The target is an ArsC family reductase from Betaproteobacteria. Its binding site here is a mostly helical surface with a few loop residues, and the binder is a 118-residue nanobody.

Target sequence: MPSVTLYSIPNCDTMKKARAWLAEHPLDVVFHDYKKQGVSPELIQGWLALGATLDTLLNRKGTTWRKLDDASRAQAEQPDGAVALMVAQPSLIKRPVLVCDGQVLVGFSDASYQAFFAGRL

Starting nanobody: QVQLQESGGGLVQPGGSLRLSCAASGFTVIDYTMSWVRQAPGEGREWVSSISSGGSSTYYADSVKGRFTIARDNVKNTLYLLMDSLKSDDTAVYYCARADSETAKRSWGQGTQVTVSS

Predicted complex (target, then binder):
Amino acid sequence: MPSVTLYSIPNCDTMKKARAWLAEHPLDVVFHDYKKQGVSPELIQGWLALGATLDTLLNRKGTTWRKLDDASRAQAEQPDGAVALMVAQPSLIKRPVLVCDGQVLVGFSDASYQAFFAGRL
Amino acid sequence: QVQLQESGGGLVQPGGSLRLSCAASGFTVIDYTMSWVRQAPGEGREWVSSISSGGSSTYYADSVKGRFTIARDNVKNTLYLLMDSLKSDDTAVYYCARADSETAKRSWGQGTQVTVSS
Repeated sequence: MPSVTLYSIPNCDTMKKARAWLAEHPLDVVFHDYKKQGVSPELIQGWLALGATLDTLLNRKGTTWRKLDDASRAQAEQPDGAVALMVAQPSLIKRPVLVCDGQVLVGFSDASYQAFFAGRL
Repeated sequence: QVQLQESGGGLVQPGGSLRLSCAASGFTVIDYTMSWVRQAPGEGREWVSSISSGGSSTYYADSVKGRFTIARDNVKNTLYLLMDSLKSDDTAVYYCARADSETAKRSWGQGTQVTVSS
């Protein structure tokens, strides 16, 4: 049975949808709560090593992004700057992040999960 | 009350070195992500470097990577920026900034001038 780690904050609609989708399949799911356990630079670098990009991880559509000053938004355009921002402000990370079998998927949609898990169940 | 006081700026020749200091009071620097941000005349503020809270990682803008080093002294409650191989493009006012993990806001110092000129 494939093991899945799902990373998010607890009060997120996309997290609830992702958990519901995963519960309908024969998967061993472990949850990582950013708020309780924090986000380390090593966690983000791990996702990047598995194929995530800083552009896909960074949530530019949320309230936290809109509250940033111009210098902080410009900081996000540089790789180290984006990592520093996400570590300092975990709510800037798109939710959820899924890791399974050394691969990573950012965000939730029914189609993306179906495609990701094709041939893995 | 949160206070940040930068010092150590000055005039240097290209290729020279400086160490900037940021004395902090009203909070403990290890508990926060701390940053250096600079502003050249007529330009917006440019992020230079950050050091994370807790298990300390360091981050650098591409323009300074390999030349600048961010550090902190938790006993003195002070943030540093060690600048080597300075170029005319590094001429700016350098600000120390503290991030707040609960908000998107930063606390800022008043800045220290660095001028790189022949």

Every structure and binding effect described here is a computational prediction, not a measurement. Numbering runs sequentially along each chain, with no antibody scheme. Each candidate makes one replacement in the best design so far and is compared with it.

Initially, the binder's framework and CDR2 loop meet target Pro41 and the stretch from Gln75 to Ala84. CDR1 touches target Ala88, while CDR3 reaches target Lys67, Leu68, Ser72, Gln75 and Gln89.

## Candidate 1: A104Q

Problem: Is A104Q in CDR3 worth making?

Solution: Probably not; binding is predicted to fall sharply. Binder Ala104 rests against target Lys67 and Leu68, whereas the glutamine variant cannot be placed reliably. The longer side chain may not fit.

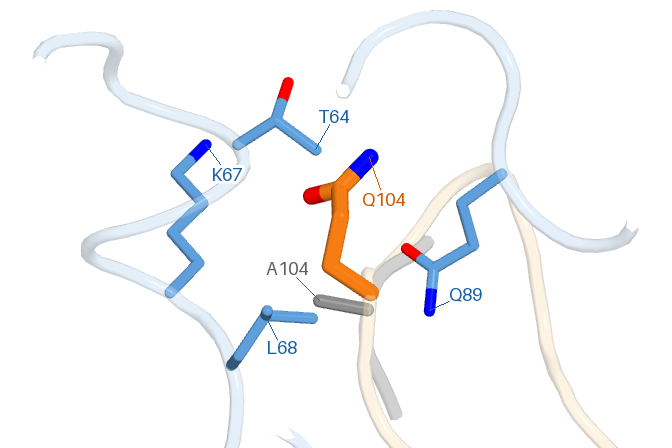
A104Q, with the old side chain gray, the new one orange, and target Thr64, Lys67, Leu68 and Gln89 blue. Throughout, dashed lines are the polar contacts of just the one model drawn; the text follows the consensus of the predictions, so the two can differ.

## Candidate 2: Y59F

Problem: Should Y59F in CDR2 be a priority?

Solution: Yes; predicted binding rises. Binder Tyr59 lies against target Asp80, Val83 and Ala84. Phenylalanine keeps these neighbours and adds target Pro41, so dropping the hydroxyl probably suits this largely nonpolar patch. Phe59 is carried forward.

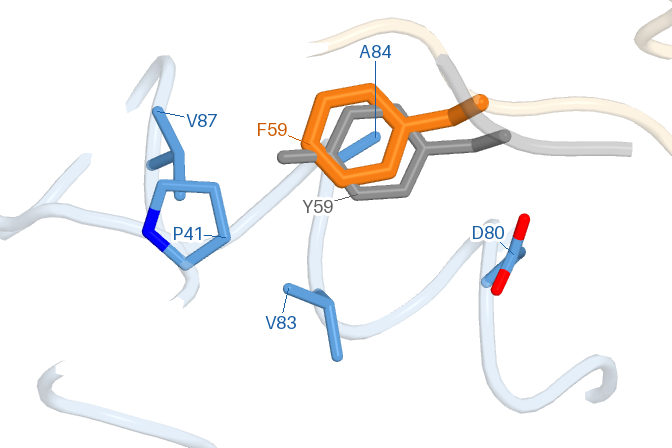
Y59F beside target Pro41, Asp80, Val83 and Ala84.

## Candidate 3: T33S

Problem: What's the verdict on T33S in CDR1?

Solution: Favourable: modelled binding improves. Serine is threonine without a methyl group, and both touch target Ala88, so the contacts don't explain the gain. Ser33 is kept.

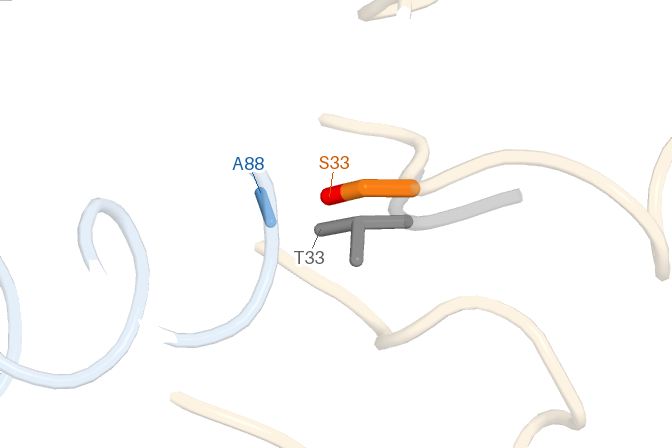
T33S beside target Ala88.

## Candidate 4: F59Y

Problem: Is it worth restoring the tyrosine with F59Y?

Solution: Probably not; weaker binding is expected. The contact with target Pro41 disappears again. Binder Trp47 gains a contact with target Gln78, and binder Arg106 a hydrogen bond to target Gln75, but these apparently don't compensate. Phe59 stays.

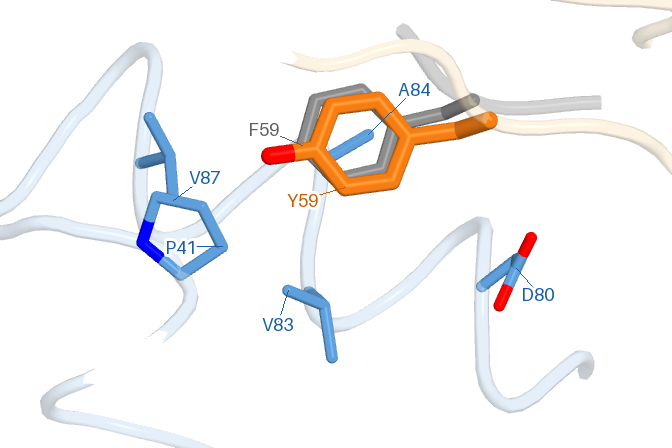
F59Y near target Pro41, Asp80, Val83 and Ala84.

## Candidate 5: A104Q

Problem: With binder Phe59 and Ser33 in place, does A104Q deserve priority?

Solution: No; predicted binding drops steeply. Glutamine still meets target Lys67 but trades Leu68 for Thr64. Binder Arg106 gains a hydrogen bond to target Gln75 and loses the salt bridge it now makes with target Asp69, suggesting that extra bulk shifts the loop.

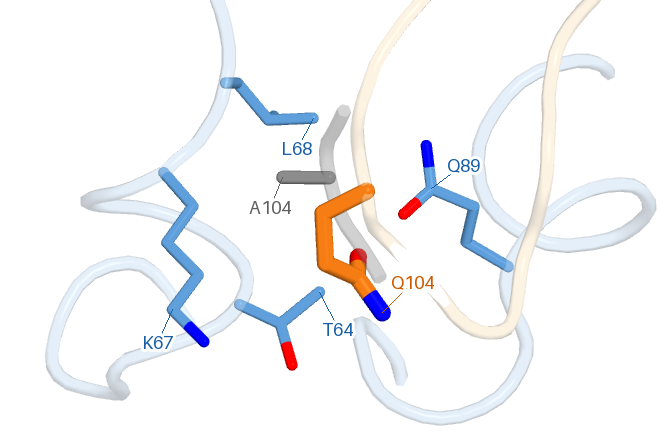
A104Q among target Thr64, Lys67, Leu68 and Gln89.

## Candidate 6: S50R

Problem: How does S50R in CDR2 fare?

Solution: Unfavourably, with much weaker predicted binding. Binder Ser50 only grazes target Gln75 and Ala84, and arginine leaves the binding arrangement uncertain. There is probably too little room for a long, charged side chain.

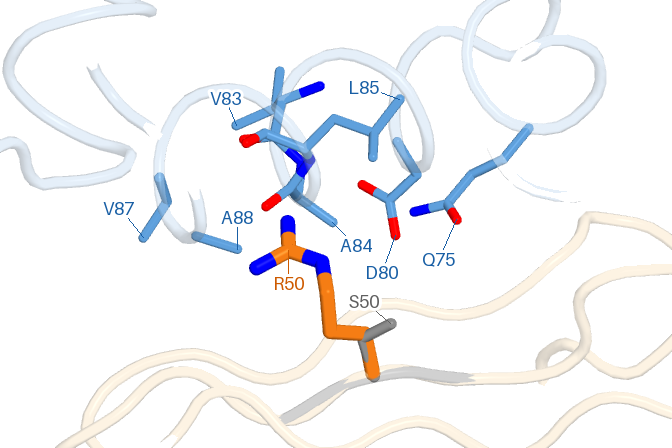
S50R overlaid on the earlier design's pose, near target Gln75, Asp80, Ala84 and Ala88.

## Candidate 7: R106S

Problem: Is R106S in CDR3 worth a try?

Solution: Probably not; a large loss of binding is predicted. Binder Arg106 forms a salt bridge with target Asp69 and a hydrogen bond to target Ser72. Serine, short and uncharged, makes no lasting contact.

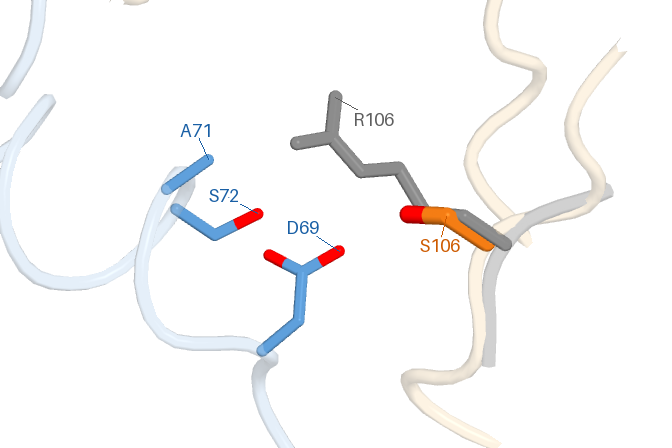
R106S facing target Asp69, Ala71 and Ser72.

## Candidate 8: F59I

Problem: Should F59I be among the first binders made?

Solution: No; computed binding falls heavily. Isoleucine touches the same target residues as phenylalanine, but its branched shape may seat the binder differently. Binder Tyr60 loses its backbone hydrogen bond to target Asp80, and binder Asp62 comes close to that same negative charge. Binder Arg106 also loses its salt bridge, though it and binder Trp47 gain other contacts.

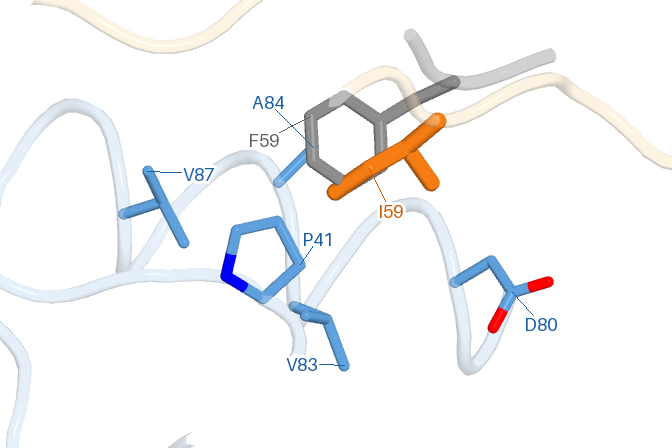
F59I against target Pro41, Asp80, Val83 and Ala84.

## Candidate 9: R106H

Problem: What's the verdict on R106H?

Solution: Unfavourable: modelled binding is far weaker. Histidine loses the salt bridge to target Asp69 and merely brushes target Ser72. Shorter than arginine and mostly neutral, it seems to lack both the reach and the charge.

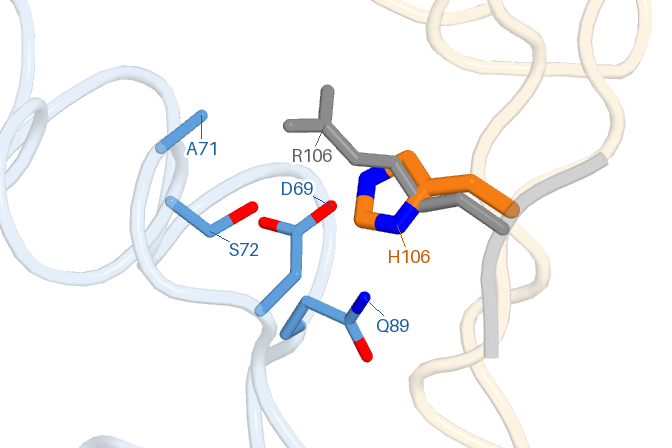
R106H near target Asp69, Ala71, Ser72 and Gln89.

## Candidate 10: A104F

Problem: Would A104F be worthwhile?

Solution: Probably not; binding is expected to fall sharply. The ring keeps target Lys67 and reaches Thr64 and Gln89, but gives up Leu68. As with glutamine, binder Arg106 loses target Asp69 and gains Gln75, which points to size more than polarity as the trouble.

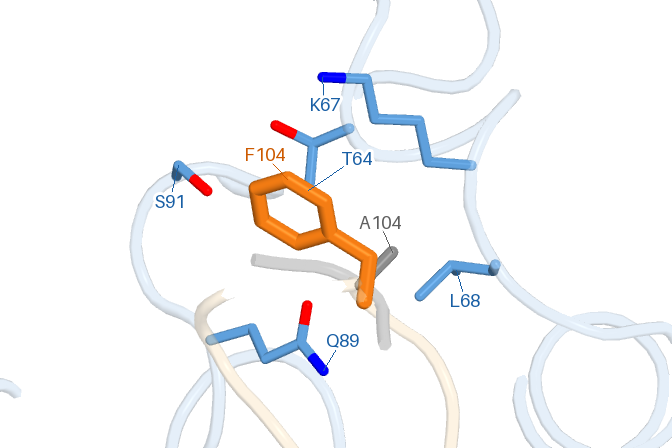
A104F among target Thr64, Lys67, Leu68 and Gln89.

## Candidate 11: D100L

Problem: Should D100L in CDR3 get priority?

Solution: No; predicted binding falls. Binder Asp100 only skims target Gln89, while leucine forms a backbone hydrogen bond with it and leans on target Leu68. However, binder Ala104 loses contact with target Lys67, which may outweigh those additions.

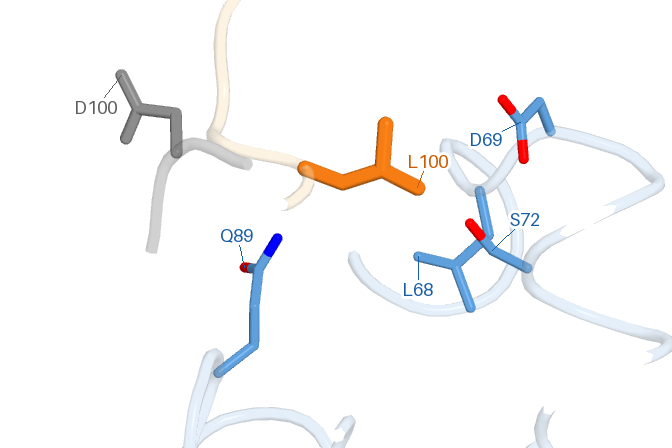
D100L, with the old binder overlaid on the new pose, near target Leu68, Asp69, Ser72 and Gln89.

## Candidate 12: D100S

Problem: How does D100S fare?

Solution: Unfavourably, with weaker computed binding. Serine hydrogen-bonds to target Gln89, yet binder Ala104 again parts from target Lys67. Aspartate may help shape the loop despite hardly touching the target, and it stays.

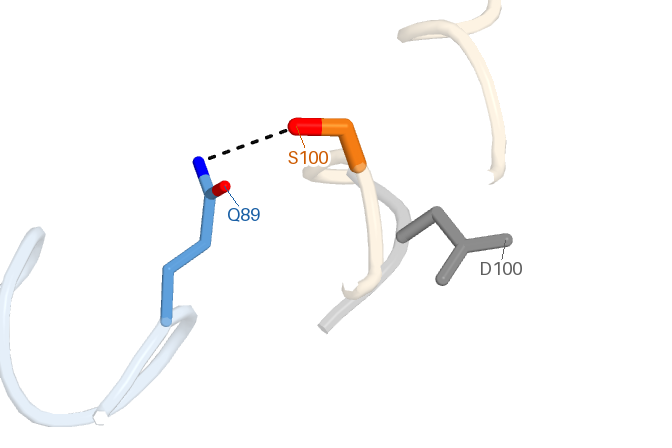
D100S beside target Gln89.

## Candidate 13: A99Y

Problem: Is A99Y in CDR3 worth making?

Solution: Probably, yes. A gain in binding is predicted. Binder Ala99 has no consistent target contact, whereas tyrosine's broad ring reaches target Leu68, Ala88 and Gln89, and the residue hydrogen-bonds to Gln89.

Nearby, new hydrogen bonds link binder Ser101 to target Gln89, binder Lys105 to the backbone of target Lys67, and binder Arg106 to target Gln75. Although binder Ser33 loses target Ala88, the ring seems to fill a gap and settle the loop. Tyr99 is carried forward.

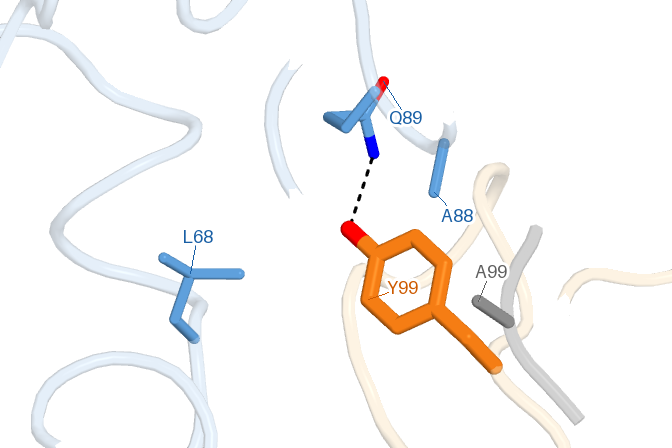
A99Y beside target Leu68, Ala88 and Gln89.

## Candidate 14: K105W

Problem: Does K105W in CDR3 deserve priority?

Solution: No; modelled binding drops steeply. Lysine's hydrogen bond to the backbone of target Lys67 gives way to tryptophan lying against target Asp69. A bulky, mostly nonpolar ring is probably a poor partner for that acidic spot.

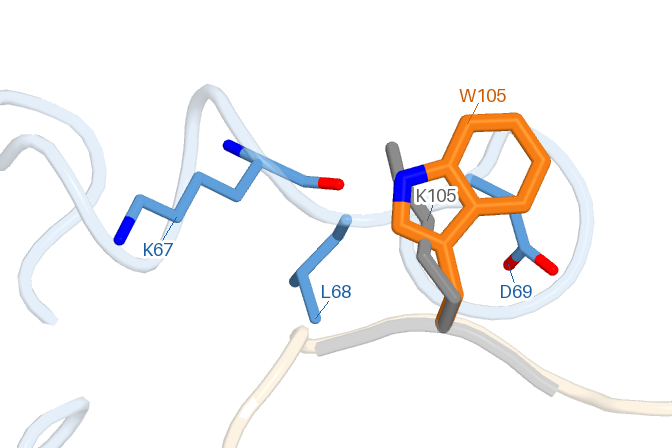
K105W near target Lys67, Leu68 and Asp69.

## Candidate 15: A104L

Problem: What's the verdict on A104L?

Solution: Unfavourable, with weaker predicted binding. Leucine retains target Lys67 and Leu68 and adds Thr64 and Gln89, so contacts alone don't explain the loss. Crowding would fit all the larger residues tried here.

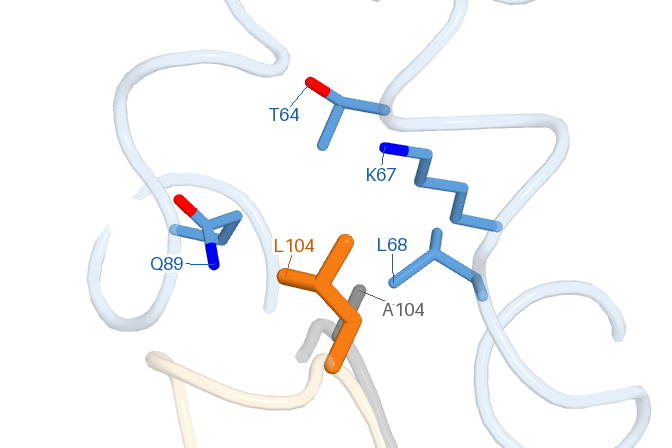
A104L among target Thr64, Lys67, Leu68 and Gln89.

## Candidate 16: Y99S

Problem: Is Y99S worth a try?

Solution: Probably not; binding is predicted to fall. Serine loses target Leu68 and scarcely reaches Ala88 and Gln89. Binder Ser33 regains target Ala88, but binder Ser101 and Lys105 lose their hydrogen bonds, and binder Trp108 leaves target Ala71. This supports the idea that tyrosine braces its neighbours.

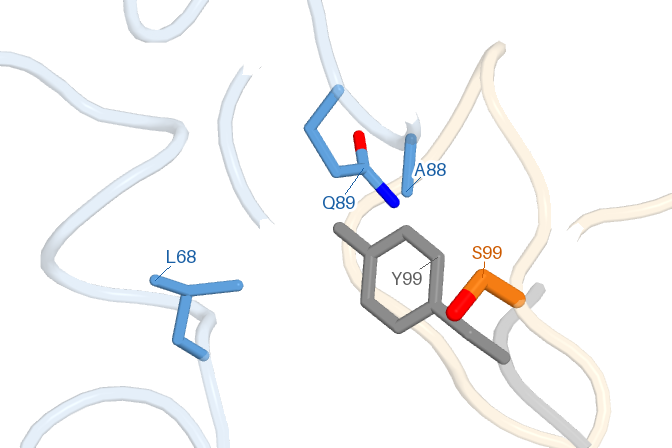
Y99S beside target Leu68, Ala88 and Gln89.

## What this target wants

The best design overall is candidate 13, combining T33S, Y59F and A99Y. It is predicted to bind far better than the start, and its interface is modelled with confidence.

Final nanobody: QVQLQESGGGLVQPGGSLRLSCAASGFTVIDYSMSWVRQAPGEGREWVSSISSGGSSTFYADSVKGRFTIARDNVKNTLYLLMDSLKSDDTAVYYCARYDSETAKRSWGQGTQVTVSS

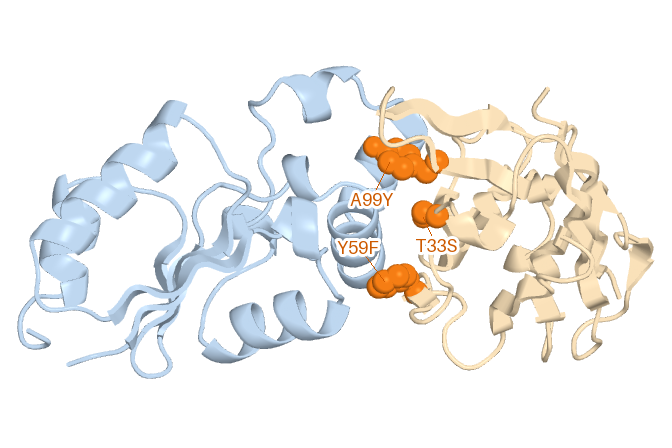
The final complex, with the target pale blue, the binder pale orange, and binder Ser33, Phe59 and Tyr99 as orange spheres.

The predictions favour two aromatic anchors on the binder. Phe59 covers target Pro41, Asp80, Val83, Ala84 and Val87, and outranks both tyrosine and isoleucine. Tyr99 spans target Leu68, Ala88 and Gln89, where small side chains fall short.

They also favour long, positive side chains at binder Lys105 and Arg106, which reach the target's Lys67 backbone and Asp69 respectively. Binder Trp47, Tyr60, Asp62 and Lys65 add framework contacts around target Gln78 and Asp80, though no candidate tests them.

Elsewhere on the binder, the predictions prefer serine to threonine at 33 and favour keeping Asp100. They argue against arginine at 50, tryptophan at 105 and enlarging Ala104, even when the larger side chain touches more of the target.